# Side-chain choices in a minibinder for a STAS/SEC14 domain protein

The target is a STAS/SEC14 domain-containing protein from Gammaproteobacteria. Its binding site combines helices rich in charged residues with largely nonpolar side chains from neighboring strands and loops.

Target sequence: MNSIQMVGWPVVTVSFNRPASDDDARQWLVDLSGLLAREQPFSLIIQAKPNSEFSPEARRELGLWFKENRITLGAFCRGIARVVLSEEEGDRVVSDNMKKAMPFPMVSCLDFDQARDWAIERCHQTIA

The binder has 63 residues and three helices, and begins with this sequence: SPEEFIANLNPHERRLYDEAREIMVDDMIRRGEKKEHERHGHLPPAIQMAILAVAAFKLLVGD

The two are predicted to dock like this:
């Protein structure tokens, strides 16, 4: 089982299944850049198992990647749904305050099918 | 305003914001956009918003 699995298009499901090595995390950032390089609308579903967190160095690299790619994400990412195990987790990872800083809509969902339906809807919205 | 959002962060969000701030400031200093003695100084609102966005994204994909 891969530590980070990314499948599907234009609804892309990212699954964090176990602790990623720094090399795996770096490769995932390359793969994210690949999504942006398509220059086509997409949406993300994020699932994370317990104990799948990045190392401090990998978190630093993720932050720098986002800094460099925030505007491009806003242009092509139509939304991100995070699957959570509880309302408390949802409030923690997708807080109302933090949503305002992001260049795309975000939601937390208690189950995958809800997240998938939401993500599909985001991909089908027309850019006026 | 970014100042109001930053002031209202809960302790967990604050920790992530402070971490993102350090990352952003380290990068700015490395790139020559900021001097070391300015590390702890006030940041423009646009930079504060970018730091908030980095913190939010890191929280969203995993902490």
């Amino acid at each position: 089982m891969n530590s980070i699995q990314m499948v599907g298009w234009p609804v892309v499901t990212v699954s964090f299944n176990r602790p990623a090595s720094d090399d795996d995390a770096r490769q995932w950032l390359v793969d994210l850049s690949g999504l942006l390089a398509r220059e086509q609308p997409f949406s993300l579903i994020i699932q994370a198992k317990p104990n799948s967190e990045f190392s401090p160095e990998a978190r630093r690299e993720l932050g720098l990647w986002f800094k460099e790619n925030r505007i491009t994400l806003g242009a092509f990412c139509r939304g991100i749904a995070r699957v959570v195990l509880s309302e408390e987790e949802g409030d923690r990872v997708v807080s109302d305050n933090m949503k305002k800083a992001m260049p795309f809509p975000m939601v937390s969902c208690l189950d995958f099918d809800q997240a998938r339906d939401w993500a599909i809807e985001r991909c089908h919205q027309t850019i006026a | 305003s970014p100042e109001e959002f930053i002031a209202n962060l809960n302790p967990h969000e604050r920790r992530l914001y402070d971490e993102a701030r350090e990352i952003m400031v380290d990068d700015m200093i490395r790139r020559g956009e900021k001097k070391e003695h300015e590390r702890h100084g006030h940041l423009p609102p646009a930079i504060q918003m970018a730091i908030l966005a980095v913190a939010a994204f890191k929280l969203l994909v995993g902490d």

Every structure and every change in binding described here comes from computational prediction, not from measurement. Each candidate is made from the reference, the best design so far, and compared with it. Mutations are always in the binder and carry forward only when a candidate becomes the reference.

## The helical face and its rim

The first candidate, Ile23→Gln + Asp27→Trp, leaves predicted binding about the same. Gln23 trades packing against target Arg60 and Leu64 for a hydrogen bond to the Arg60 backbone. Trp27 rests against target Lys67, where aspartate forms a salt bridge, and binder Arg31 loses its bridge to target Glu68. These charge pairs appear replaceable.

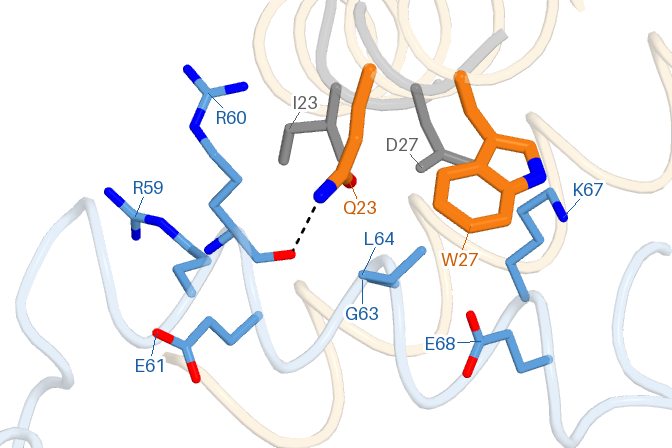
Ile23→Gln + Asp27→Trp, with old side chains in gray, new ones in orange and target residues, including Arg60, Leu64 and Lys67, in blue. Only one of the repeated predictions is pictured each time, with dashes for its possible hydrogen bonds; the text goes by what most predictions agree on, which may be fewer bonds.

With Phe5→Ile + Ala53→Ser, predicted binding is stronger, and this candidate becomes the reference. Ile5 stays against target Lys100 and adds a backbone hydrogen bond to target Asn97. Ser53 remains beside target Phe66 while hydrogen bonding to the target's Arg70 and Ala101 backbone. A small hydroxyl group can reach polar partners with little added bulk, but either mutation could account for the gain.

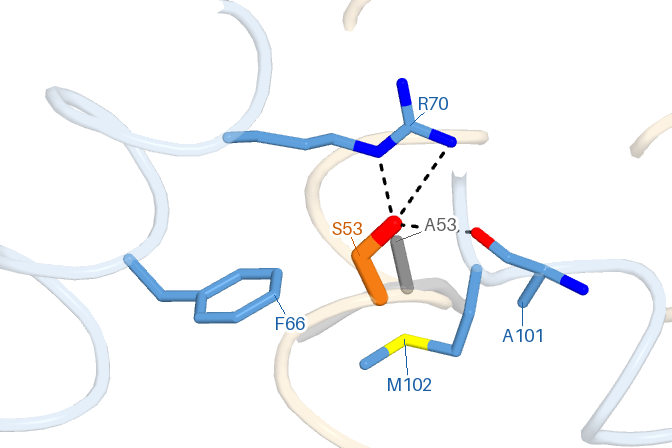
Ala53→Ser beside target Phe66, Arg70, Ala101 and Met102.

## Around helix 3 and the nonpolar pocket

Ala56→Ile + Leu60→Asn makes no appreciable difference to predicted binding. Ile56 keeps alanine's contacts with target Met98 and Met102 and also reaches Met106. Asn60 gives up leucine's packing against target Ile46, Ile80, Arg82 and Met106, but hydrogen bonds to the backbone of target Val93. The binder also shifts on the target, so gains may be masking losses.

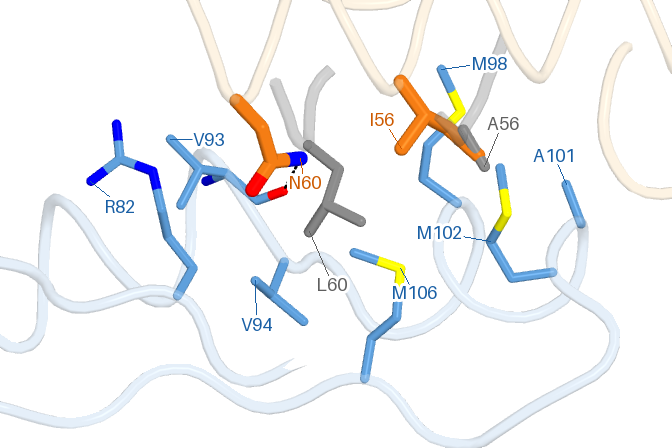
Ala56→Ile + Leu60→Asn among target Arg82, Val93, Met98, Met102 and Met106.

Predicted binding is weaker for Leu9→Lys + Leu60→Met. Leu9 only grazes target Asn97 and Met98, and lysine grazes Asn97 alone. Met60 exchanges target Ile46 for Val94, while binder Ile5 loses its hold on target Asn97 and Lys100. The cost could come from the new charge, the more flexible methionine or both.

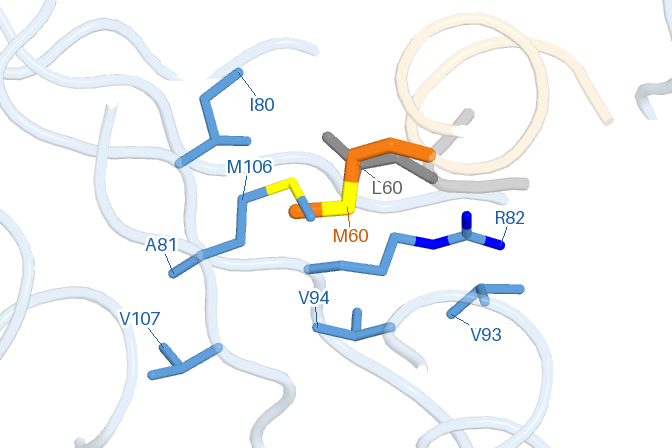
Leu60→Met near target Ile80, Arg82, Val94 and Met106.

Asp27→Leu + Phe57→Ile gives weaker predicted binding. Leu27 still touches target Leu64 but cannot form the salt bridge to Lys67. Ile57 retains target Leu62, Phe66 and Met102 but falls short of Trp28, which the phenyl ring reaches. This pair does not separate the loss of a charge from the loss of a ring.

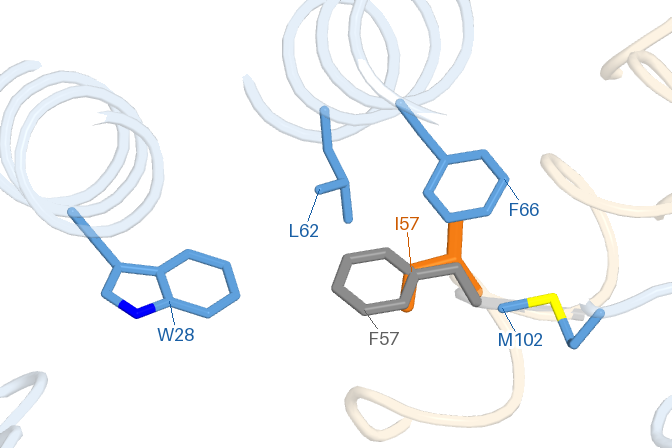
Phe57→Ile with target Trp28, Leu62, Phe66 and Met102.

For Leu60→Ile alone, predicted binding is essentially unchanged. Like methionine, isoleucine exchanges target Ile46 for Val94 and preserves the backbone hydrogen bond to target Arg82. That exchange therefore seems harmless in itself, and is unlikely to explain the result of Leu9→Lys + Leu60→Met.

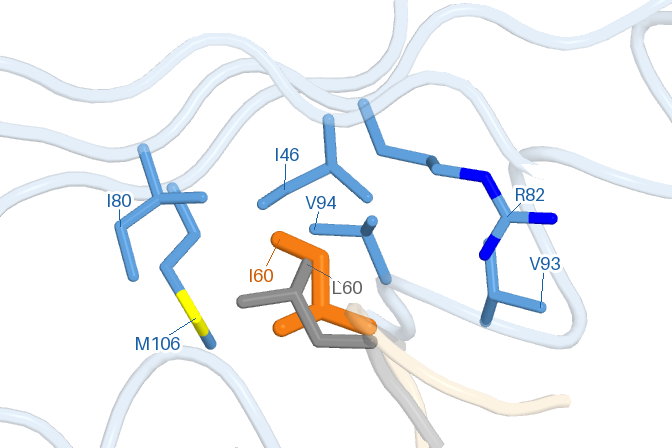
Leu60→Ile among target Ile46, Ile80, Arg82, Val94 and Met106.

Phe57→Tyr makes predicted binding weaker. The ring still meets target Trp28, Leu62 and Phe66, although it no longer touches Met102. Tyrosine differs only by a hydroxyl group, so a plausible cause is the cost of placing that group in nonpolar surroundings without a hydrogen-bond partner on the target.

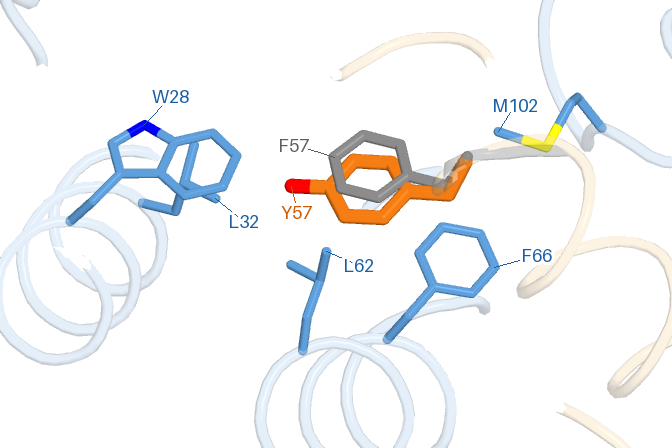
Phe57→Tyr with target Trp28, Leu32, Leu62, Phe66 and Met102.

The candidate carrying Ala55→Lys has weaker predicted binding. Lysine lies against target Met98, which alanine scarcely reaches, but binder Leu60 loses contact with target Ile46 and binder Ile5 loses its hydrogen bond to target Asn97. A long, charged side chain may be a poor match beside methionine, even though it adds contact.

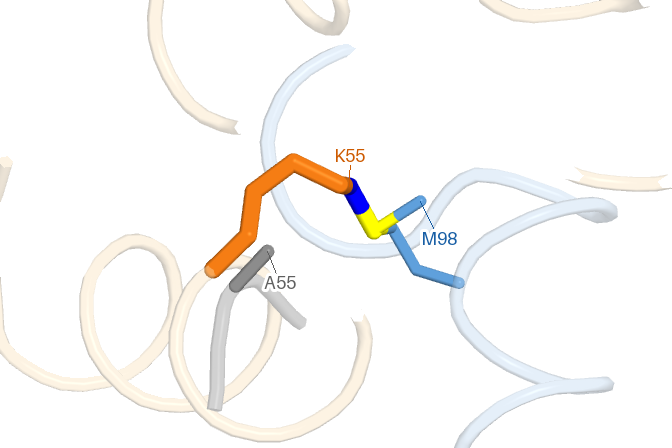
Ala55→Lys next to target Met98.

With Leu59→Met, predicted binding holds steady. Methionine keeps leucine's contact with target Val93 and extends to Met98. Nearby, target Asn97 hydrogen bonds to binder Asn8 and Glu13 in place of Ile5. Either nonpolar side chain appears adequate at position 59.

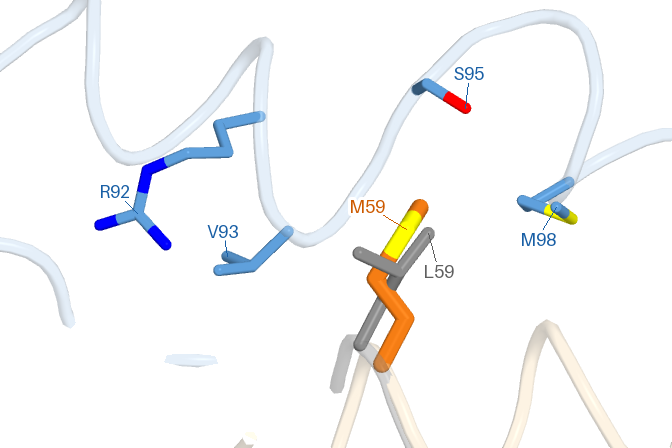
Leu59→Met near target Arg92, Val93, Ser95 and Met98.

## The rim near target Asn97 and Ala101

Ser53→Val results in weaker predicted binding. Valine touches target Met102 but gives up serine's packing against target Phe66 and Arg70, along with the hydrogen bonds to Arg70 and the Ala101 backbone. The missing hydroxyl may matter, as may valine's branching close to the helix backbone.

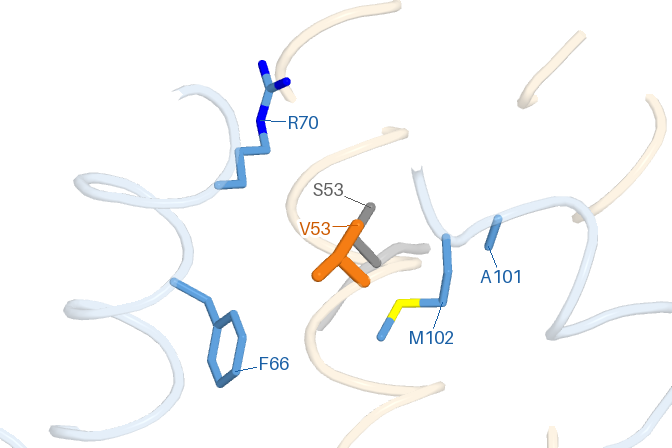
Ser53→Val beside target Phe66, Arg70, Ala101 and Met102.

Predicted binding stays about level with Ile5→Met. Methionine preserves the backbone hydrogen bond to target Asn97 and the contact with Lys100, and adds packing against target Asn97 and Ala101. Extra reach at this edge of the site brings no evident benefit.

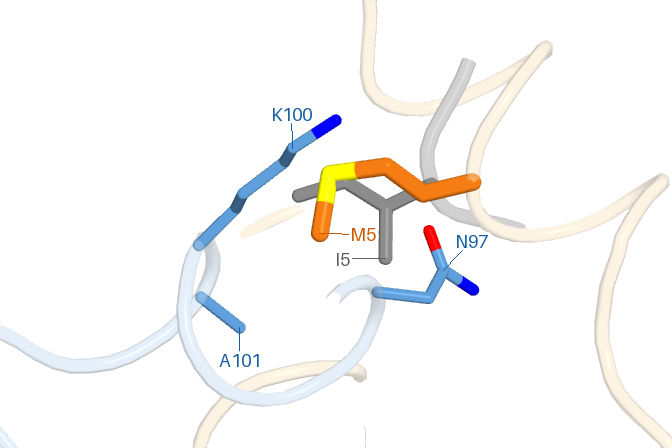
Ile5→Met with target Asn97, Lys100 and Ala101.

Asn8→Tyr has little effect on predicted binding. Both residues merely brush target Asn97, so the aromatic ring finds no new surface to cover. The neutral outcome fits a side chain at the margin of the interface.

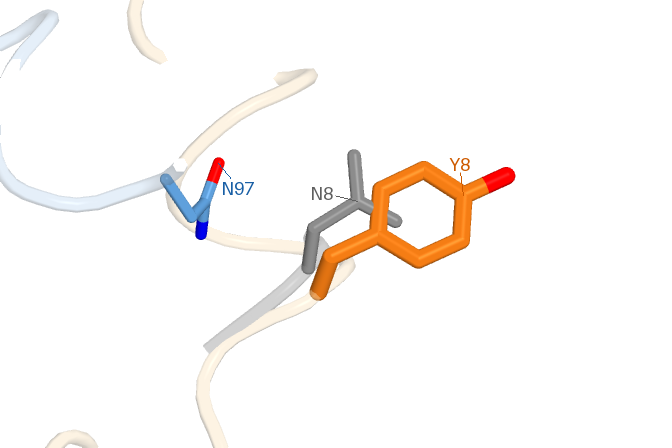
Asn8→Tyr next to target Asn97.

For Ile23→Gln + Ser53→Trp, predicted binding is comparable to that of the reference. Trp53 loses the hydrogen bond to target Arg70, keeps the one to the Ala101 backbone and spreads onto target Leu73, Met102 and Pro103. Gln23 leaves target Arg60 and Leu64 to hydrogen bond with the Pro56 backbone, and binder Asp27 loses its salt bridge. Position 53 evidently has room for a large residue, at least in this pairing.

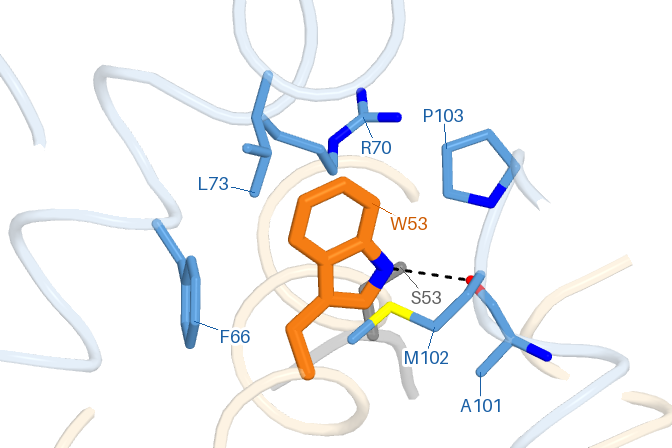
Ser53→Trp among target Phe66, Arg70, Leu73, Ala101 and Pro103.

## Helix 2 along the target's helical face

Ile23→Val leaves predicted binding much as it is. The shorter side chain still lies against target Arg60 and Leu64, suggesting that isoleucine's extra carbon contributes little here.

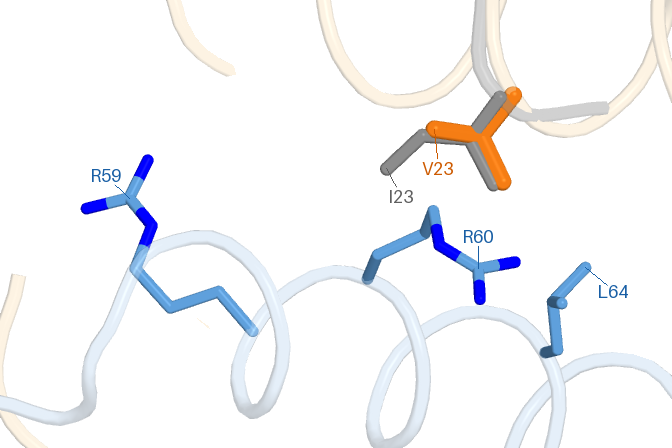
Ile23→Val beside target Arg59, Arg60 and Leu64.

Met24→Val gives stronger predicted binding and joins Ile5 and Ser53 in the new reference. Both methionine and valine touch target Lys67. Elsewhere, binder Val54 exchanges target Phe66 for Lys67, binder Ser53 loses its packing against target Arg70, and binder Phe57 parts from target Trp28. A compact residue may let the helices settle differently, but the contacts do not clearly explain the gain.

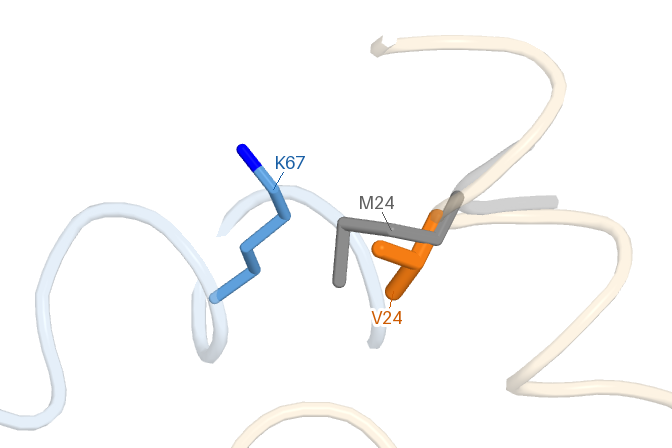
Met24→Val next to target Lys67.

## Helix 3 from target Arg70 to Arg59

With Ala50→Glu + Phe57→Ile, predicted binding is about the same. Alanine hardly reaches target Arg70, whereas Glu50 lies against both Lys67 and Arg70, whose positive charges should suit it. Ile57 keeps target Phe66 and Met102 and adds Leu62. Glutamate may be offsetting the loss of the ring, or isoleucine may simply be tolerated in this reference.

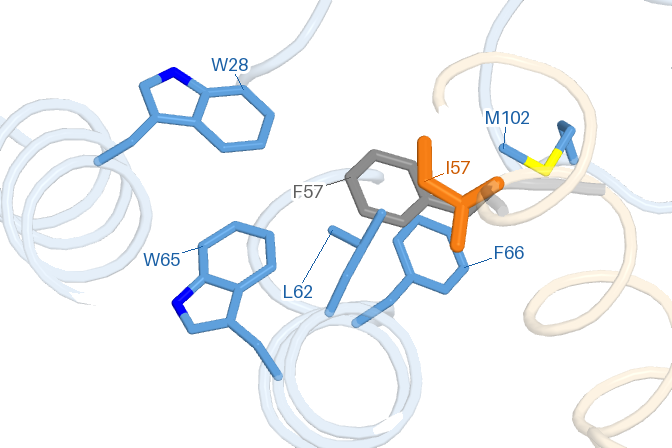
Phe57→Ile among target Trp28, Leu62, Trp65, Phe66 and Met102.

Ser53→Asn + Val61→Trp leads to weaker predicted binding. Asn53 hydrogen bonds to the target's Arg70 and Ala101 backbone, whereas serine in this reference only rests on target Phe66. Trp61 reaches beyond target Phe16 to Trp28, Ile46 and Leu62, but binder Glu19 loses its salt bridge to target Arg59. The indole may crowd the pocket, although neither mutation is tested alone.

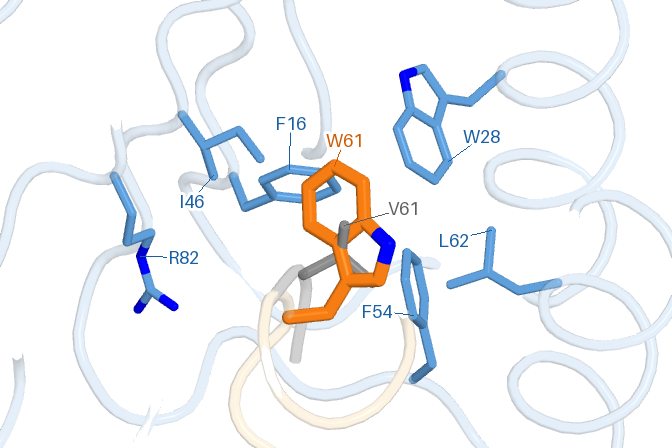
Val61→Trp with target Phe16, Trp28, Ile46 and Leu62.

For Lys58→Leu, predicted binding is far stronger, and the candidate becomes the reference. Lysine hydrogen bonds to the backbone of target Arg59 but brings its positive charge close to the arginine's own. Leucine instead nestles against that residue without a charge. Relief of repulsion, together with nonpolar packing, probably outweighs the lost hydrogen bond. New contacts from binder Leu9 and Glu13 to target Asn97, and from binder His12 to target Arg92, may also help.

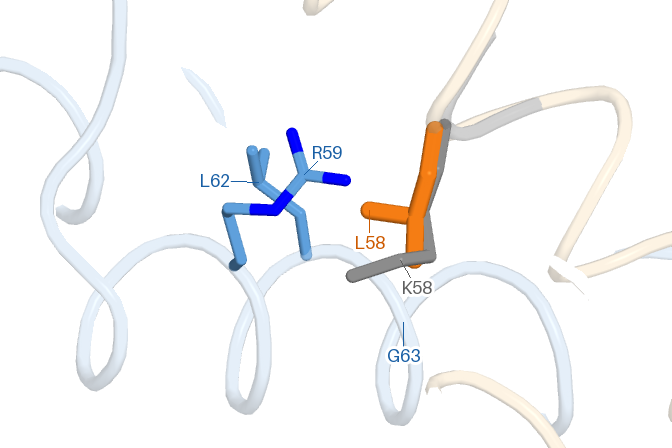
Lys58→Leu beside target Arg59, Leu62 and Gly63.

## The interface as a whole

The best design overall carries Phe5→Ile + Met24→Val + Ala53→Ser + Lys58→Leu. Its interface is modelled with confidence, and its predicted binding is far stronger than that of the starting design.

Final sequence: SPEEIIANLNPHERRLYDEAREIVVDDMIRRGEKKEHERHGHLPPAIQMAILSVAAFLLLVGD

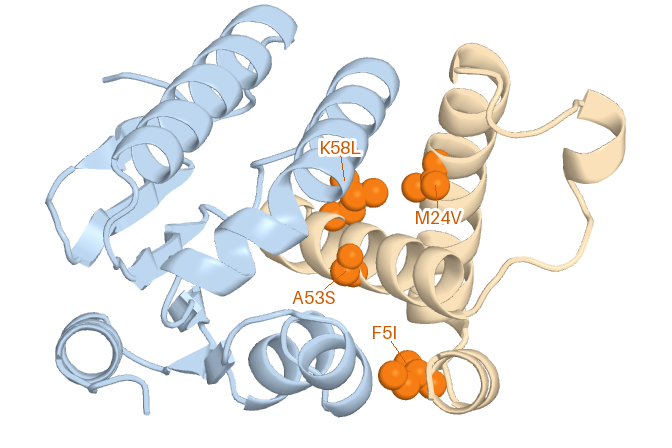
The final complex, with the target in pale blue, the binder in pale orange and the side chains that differ from the start as orange spheres.

The predictions favor a largely nonpolar face on binder helix 3. Ala56 and Leu59 cover target Met98, Phe57 meets target Leu62 and Phe66, and Val61 touches target Trp28. Leucine or isoleucine at 60 sits against target Ile80 and Met106, with a backbone hydrogen bond to Arg82. The clearest preference is for uncharged leucine at 58, beside target Arg59.

Around this core, they favor compact valine at 24 against target Lys67, and serine at 53 together with isoleucine at 5, where methionine serves equally well. Binder Glu19, Asp27 and Asp63 pair with target Arg59, Lys67 and Arg92, respectively, although no candidate isolates the value of these salt bridges. Binder positions 8, 23 and 59 tolerate the single mutations tried.

The choices to avoid, according to the predictions, are lysine at 55 or 58, tyrosine at 57 and valine at 53, with tryptophan at 61 under less certain suspicion. Against this target, matching the local charge and shape is expected to do more for binding than enlarging side chains to touch more surface.